The target was peptidyl-tRNA hydrolase, with the sequence: MKQVILIRRDLKMRRGKEIAQGSHASMTFLINRMRSLPSNDTEIMLNLKAVELQWIAKGMAKVCVKVNSEEELLKCHAAALAEGIESHLIRDSGRTEFDGVPTLTACALGPDDPERIDRITGELTLY

The starting antibody Fv, numbered sequentially along each chain, was: VH: QVQLVQSGAEVKKPGASVKVSCKAFGYDFDYELLHWVRQAPGQGLEWVGWILFEAPFTNYAQKFQGRVTMTRDTSISTAYMELSRLRSDDTAVYYCARNEEPFPALLIWGQGTMVTVSS VL: DIQMTQSPSSVSASVGDRVTIACRASESINDNLNWYQQRPGKAPQLLIYAASYLESGVPSRFSGSGSGTDFTLTINSLQPEDFATYYCQQSRSAPPTFGGGTKLEIK

Here is the predicted structure of the unmutated complex.
Amino acid sequence: MKQVILIRRDLKMRRGKEIAQGSHASMTFLINRMRSLPSNDTEIMLNLKAVELQWIAKGMAKVCVKVNSEEELLKCHAAALAEGIESHLIRDSGRTEFDGVPTLTACALGPDDPERIDRITGELTLY
Amino acid sequence: QVQLVQSGAEVKKPGASVKVSCKAFGYDFDYELLHWVRQAPGQGLEWVGWILFEAPFTNYAQKFQGRVTMTRDTSISTAYMELSRLRSDDTAVYYCARNEEPFPALLIWGQGTMVTVSS
Amino acid sequence: DIQMTQSPSSVSASVGDRVTIACRASESINDNLNWYQQRPGKAPQLLIYAASYLESGVPSRFSGSGSGTDFTLTINSLQPEDFATYYCQQSRSAPPTFGGGTKLEIK
């Protein structure tokens, strides 16, 4: 099982920013589920798919790839959603960058079966 | 909290076109797929296609390719499905439905739009 | 395309009965199966996602099980509001596909 993180290299983000965006993307499927559940004290029960449980148990493998446009990022996102693969876009508010314009910076696909993800991202360049 | 409200029933003649609207109300305008699903009277559910609401990528079922067009207007949070060259077997209730976290399942459905095609 | 086959196509049952509906996929879909309930004249409603997880607000008398190709929806202690048509749907591969439906009737 793997998760693939797509980074917008055309935006020329500084390394620290890219790491922060990719980290946010990687966590989003878990965080969104946590936010959607009622929580009491310090405990939340999450429902996970089998592929996600296997990913967690087997070391949470991640691959980072680059994309060169918003269109390329969104094409991968749409293809993932169509195949029932988790896909989470990260939008920077643009307050301190990008001339104040909210900007899509990253996306994470999965965790899911590598063969399924590779049909979407297999031709993208490793980053 | 996302709610989908569809346009009213339509009666059309064979050969005409119909355009059904689906307006979103709620918390999130995001990059989720909006699906269109139809149901002929007394029949099961049939997937028509999807549009990515914020960026108009589309995908259509093979049987509708060339007859269906899905569009959206993000300024009023409204999606559209237009079906052309209508036939009597296009008579159905047309639903818009969207995925919602946590899983790829159609959680939020519009109320449906009855399209009747009769001579 | 992945074909989804539901059985039976209809079932008659009494209030309080236990009802089981089957769904079979033409190839493995792992746990990527959803169940919907459609009451007459209404839009479908999601009951179960990922084969076995109940959607929020769904009564605990509903349960789903299975993985791979064979799946089951079970209603324990049938209630009057459960008379509806039930659909399975796979979400593993495009295009999404639905079962033919199972109509649950009171007798």

All structures and outcomes were computed rather than measured, with each effect inferred by comparing predicted interfaces.

## Variant 1

The variant carrying heavy-chain Trp50Leu + Leu52Ile and light-chain Arg92Tyr was predicted to bind far less strongly than the starting design. Heavy-chain Trp50 had covered target Ala78 and Ala82, which a smaller leucine may have left exposed. However, the complex could not be modelled reliably, and no single substitution could be blamed.

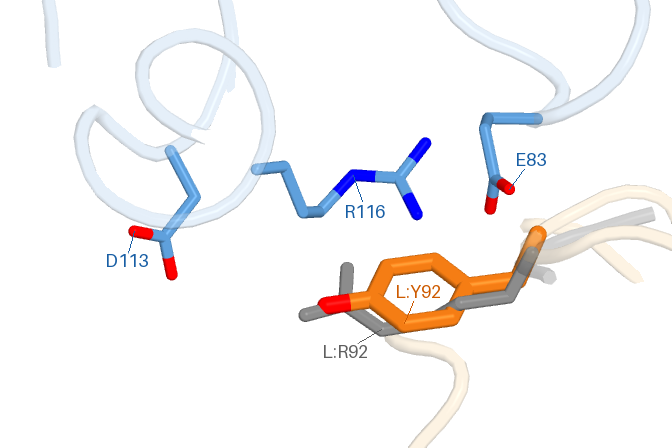
Light-chain Arg92Tyr is shown with the old side chain in gray, the new one in orange, and target Glu83, Asp113 and Arg116 in blue. These views use one predicted model apiece and draw its polar contacts as dashes; the description keeps to bonds found in a majority of the models.

## Variant 2

With heavy-chain Tyr31Arg and light-chain Arg92Leu + Ser93Arg, the computed interface was far worse than at the start. No dependable binding arrangement emerged. Heavy-chain Tyr31 had rested against target Leu74, Leu89 and Leu104, a hydrophobic patch probably ill suited to a charged arginine.

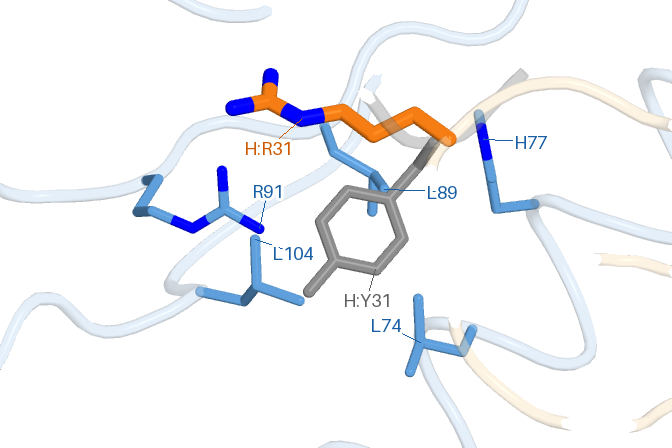
Heavy-chain Tyr31Arg is shown with target Leu74, Leu89 and Leu104.

## Variant 3

Adding heavy-chain Ala55Val + Glu101Asn and light-chain Tyr53Leu to the starting design was expected to weaken binding greatly. Valine kept the contact with target Leu74, but asparagine lost the hydrogen bond to target His88, and leucine lost the one to the backbone of target Leu48. Light-chain hydrogen bonds to target Lys49 and Ala50 also disappeared, suggesting a looser hold on that loop.

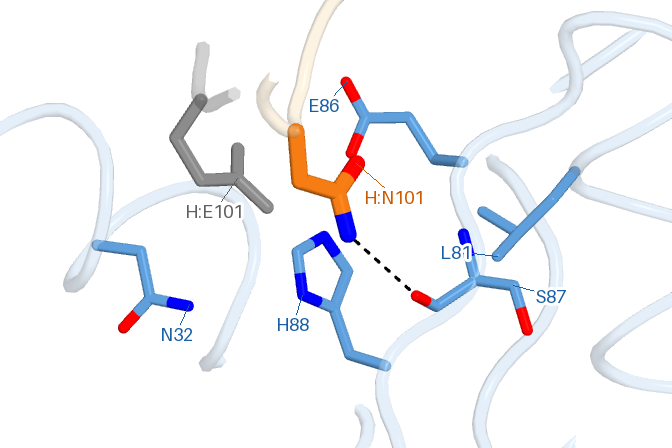
Heavy-chain Glu101Asn is shown with target Asn32, Glu86 and His88.

## Variant 4

The variant with light-chain Arg92Tyr alone was predicted to bind more strongly and became the best design so far. Tyrosine preserved the packing and backbone hydrogen bond with target Arg116 while removing a positive charge beside it. Relief of that repulsion probably outweighed the loss of the hydrogen bond between heavy-chain Glu101 and target His88. The result also implicated the heavy-chain substitutions in the decline of variant 1.

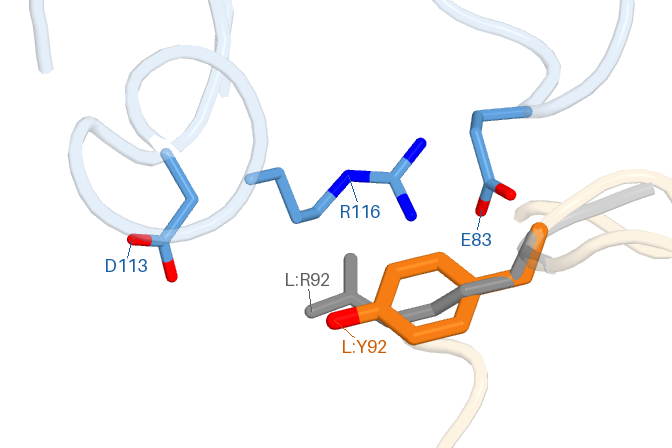
Light-chain Arg92Tyr is shown with target Glu83, Asp113 and Arg116.

## Variant 5

For heavy-chain Phe103Glu with light-chain Asn30Val + Ser93His, the predicted interface was far worse than that of the best design so far. The antibody could not be placed with confidence. Both light-chain residues had only grazed the target, whereas heavy-chain Phe103 had lain against target Arg33, Asn47 and Lys49, making loss of its ring a plausible cause.

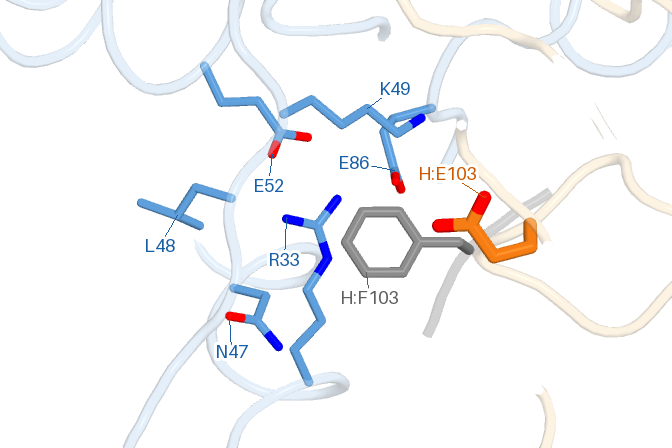
Heavy-chain Phe103Glu is shown with target Arg33, Asn47 and Lys49.

## Variant 6

Adding heavy-chain Pro102Ser and light-chain Tyr53Phe + Ser93Thr was expected to make little difference to binding, and they were not retained. Serine made less contact than proline with target Arg33, and threonine stayed peripheral. Phenylalanine lost the hydrogen bond to the backbone of target Leu48 but still lay against that residue and Asn47, suggesting that the ring mattered more than the hydroxyl.

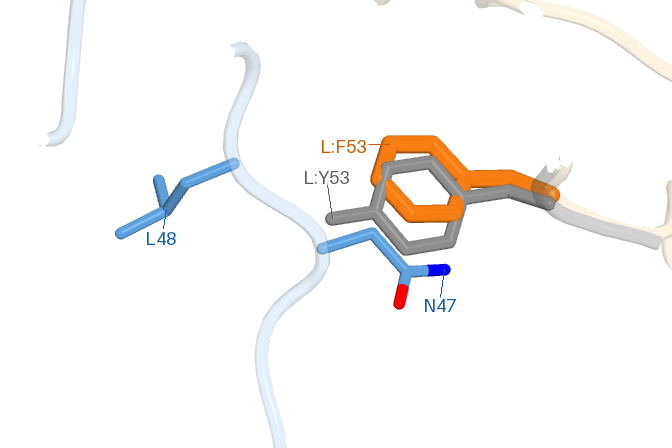
Light-chain Tyr53Phe is shown with target Asn47 and Leu48.

## Variant 7

The heavy-chain Leu52Ile + Ala55Leu + Phe103Asp variant was predicted to bind far less strongly, and its position on the target was uncertain. As in variant 5, an acidic side chain seemed a poor replacement for the ring, despite the positive charges of target Arg33 and Lys49. The other substitutions, both near target Leu74, may also have contributed.

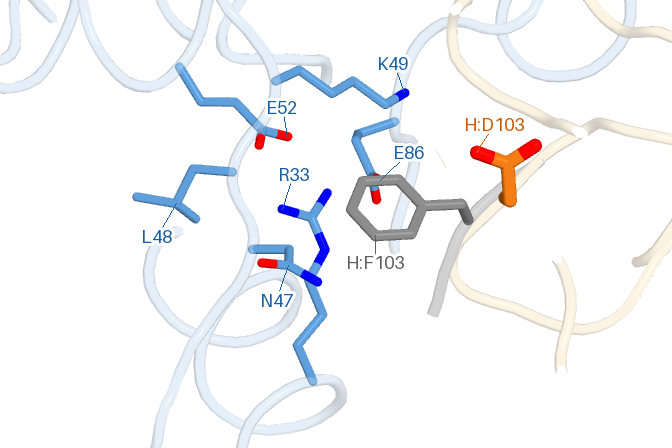
Heavy-chain Phe103Asp is shown with target Arg33, Lys49, Glu52 and Glu86.

## Variant 8

With heavy-chain Glu101Asn + Pro102Ser and light-chain Ala94Ser, the computed interface improved, and all three were carried forward. Heavy-chain Ser102 still lay against target Arg33, light-chain Ser94 kept the backbone hydrogen bond to target Glu83, and the asparagine made no consistent contact. No new contact explained the gain, although removing a negative charge near target Glu86 may have helped. If so, other changes had outweighed that benefit in variant 3.

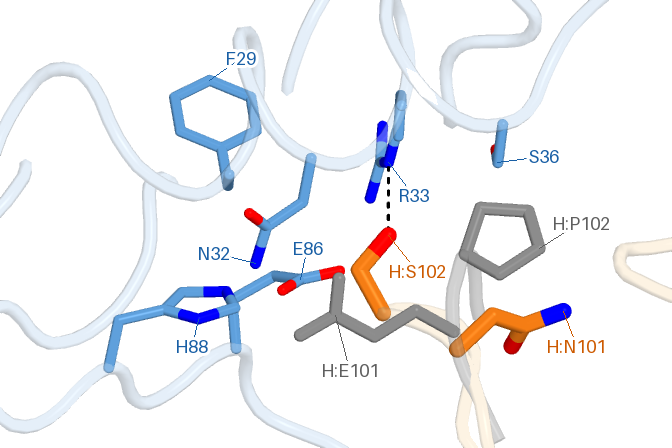
Heavy-chain Glu101Asn + Pro102Ser is shown with target Arg33, Glu86 and His88.

## Variant 9

The light-chain Ser94His variant was predicted to bind about as strongly and was not kept. Histidine added packing against target Ala82 and preserved the hydrogen bond to target Glu83. That bond used the antibody's backbone, which may explain the tolerance for different side chains.

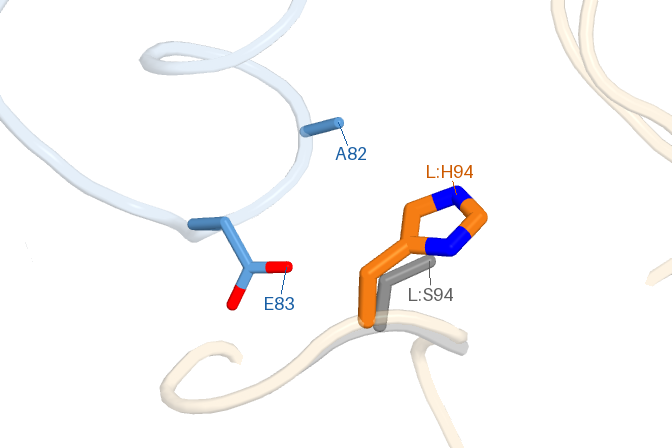
Light-chain Ser94His is shown with target Ala82 and Glu83.

## Variant 10

For heavy-chain Tyr31Met + Trp50Tyr with light-chain Ser93Arg, the modelled interface was worse than that of the best design so far. Methionine still reached target Leu89 but lost Leu74 and Leu104, while the new tyrosine lost target Ala78. The arginine brought a like charge close to target Arg119. Together these costs apparently exceeded the gains elsewhere, including a salt bridge between heavy-chain Glu54 and target Arg91.

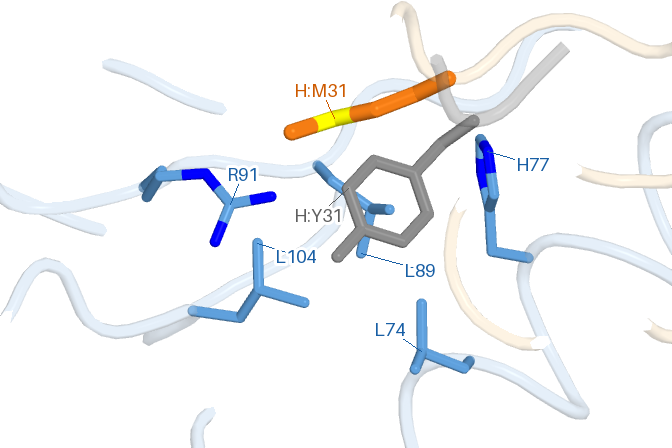
Heavy-chain Tyr31Met is shown with target Leu74, Leu89 and Leu104.

## Variant 11

Adding heavy-chain Asn99Gln and light-chain Asn32Gln + Pro96Arg was expected to tighten binding, and this became the best design so far. The old residues had made little or no contact. Their replacements all formed hydrogen bonds to the target backbone: heavy-chain Gln99 to Leu81, light-chain Gln32 to Gly84, and light-chain Arg96 to Leu81 and Ala82. The longer side chains probably reached carbonyl groups left available at the end of a target helix. Some light-chain contacts were lost elsewhere, and the individual contributions were not separated.

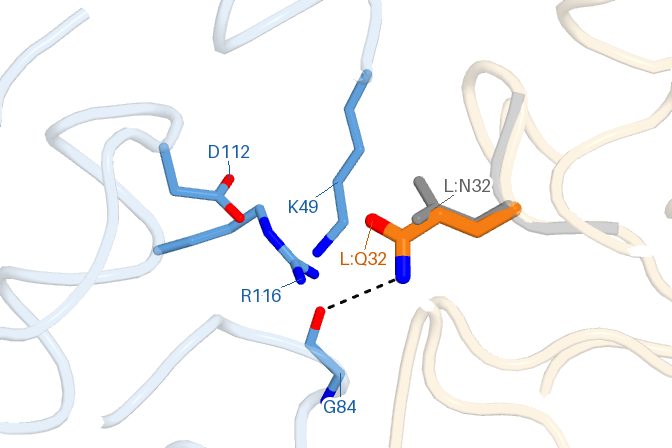
Light-chain Asn32Gln is shown with target Lys49 and Gly84.

## Variant 12

The light-chain Tyr53Phe variant was predicted to bind about as strongly, so tyrosine stayed. Phenylalanine exchanged the hydrogen bond to the backbone of target Leu48 for packing against that residue, supporting the view that the hydroxyl was dispensable.

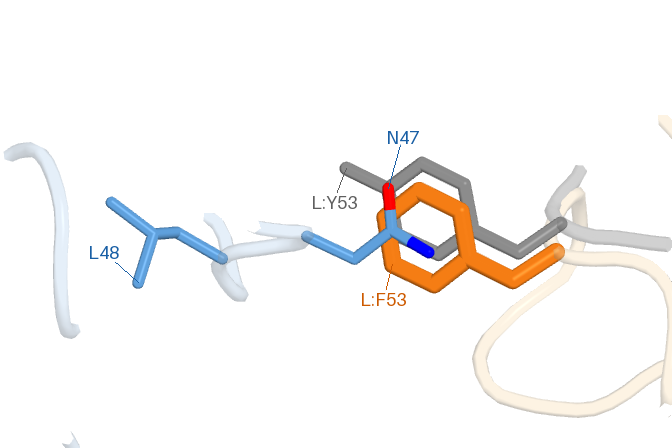
Light-chain Tyr53Phe is shown beside target Asn47 and Leu48.

## Variant 13

With heavy-chain Leu52Asn, the computed interface was far worse than that of the best design so far. Leucine had rested against target His77, and burying a polar amide there may have been costly, although no reliable complex was obtained to confirm this. Both earlier variants with isoleucine here had also fared badly, alongside other substitutions, so shape may have mattered too.

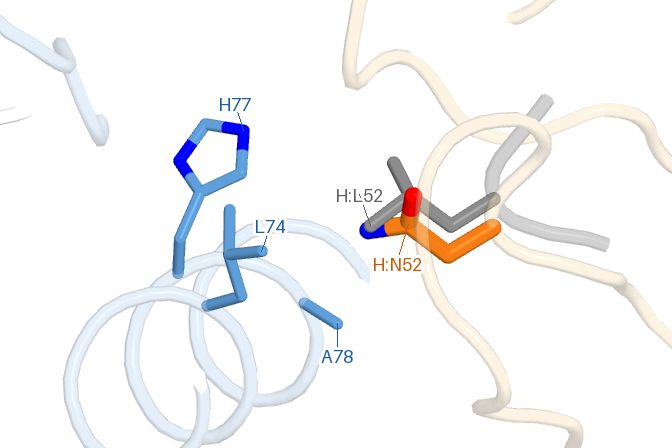
Heavy-chain Leu52Asn is shown with target Leu74, His77 and Ala78.

## Variant 14

Adding heavy-chain Leu106Phe was expected to leave binding about the same, and it was not adopted. Neither side chain touched the target consistently, which probably explained the lack of effect.

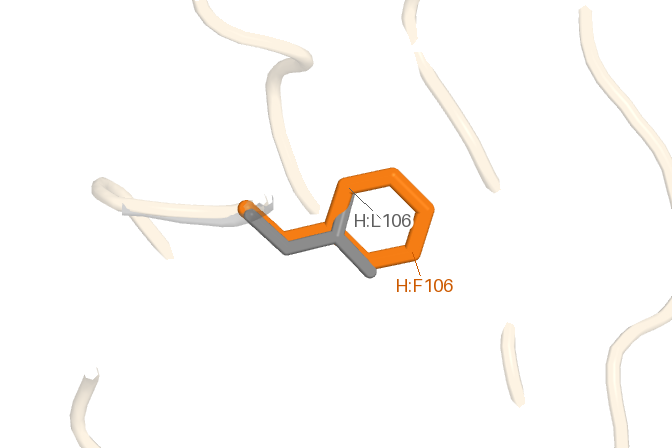
Heavy-chain Leu106Phe is shown with no target residue close enough to be drawn.

## Variant 15

The variant with heavy-chain Asp30Leu and light-chain Tyr53Phe + Ser93Thr was predicted to bind about as strongly and was not retained. The leucine made no lasting contact, and phenylalanine behaved as before. Threonine gained a hydrogen bond to target Glu83, perhaps offset by lost heavy-chain contacts with target Arg33 and His88.

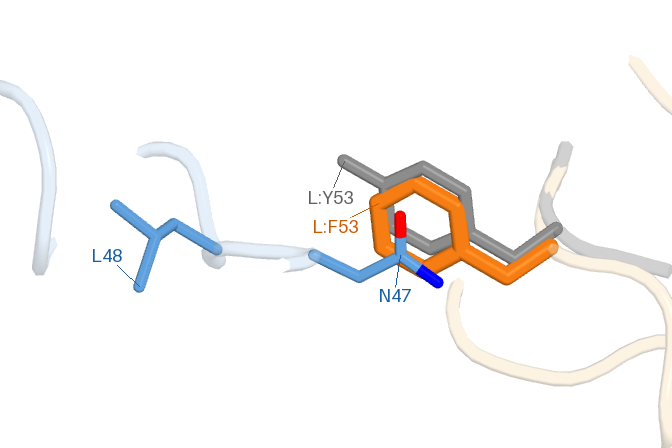
Light-chain Tyr53Phe is shown next to target Asn47 and Leu48.

## The final design

Variant 11 was the best overall, with a confidently modelled interface predicted to be far better than the starting one. It carried heavy-chain Asn99Gln + Glu101Asn + Pro102Ser and light-chain Asn32Gln + Arg92Tyr + Ala94Ser + Pro96Arg.

Its sequence was: VH: QVQLVQSGAEVKKPGASVKVSCKAFGYDFDYELLHWVRQAPGQGLEWVGWILFEAPFTNYAQKFQGRVTMTRDTSISTAYMELSRLRSDDTAVYYCARQENSFPALLIWGQGTMVTVSS VL: DIQMTQSPSSVSASVGDRVTIACRASESINDQLNWYQQRPGKAPQLLIYAASYLESGVPSRFSGSGSGTDFTLTINSLQPEDFATYYCQQSYSSPRTFGGGTKLEIK

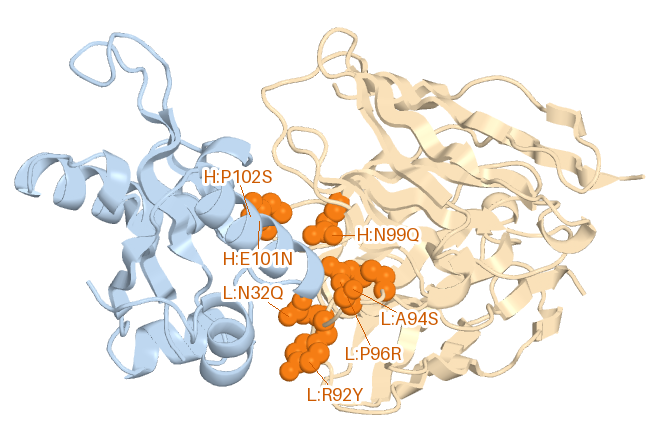
The final complex is shown with the target in pale blue, the antibody in pale orange, and the side chains that differ from the start as orange spheres.

The predictions favored aromatic heavy-chain residues at three sites: Tyr31 on target Leu74, Leu89 and Leu104, Trp50 over target Ala78 and Ala82, and Phe103 against target Arg33, Asn47 and Lys49. Smaller or charged replacements appeared only in poorer variants, though always with other substitutions. The evidence was more direct for keeping leucine rather than asparagine at heavy-chain position 52, beside target His77.

Around this core, the predictions favored long hydrogen-bond donors at heavy-chain position 99 and light-chain positions 32 and 96, reaching the target backbone at Leu81, Ala82 and Gly84. Either tyrosine or phenylalanine served at light-chain position 53. Finally, they favored a neutral tyrosine at light-chain position 92 and the avoidance of positive charge beside target Arg116 and, less certainly, Arg119.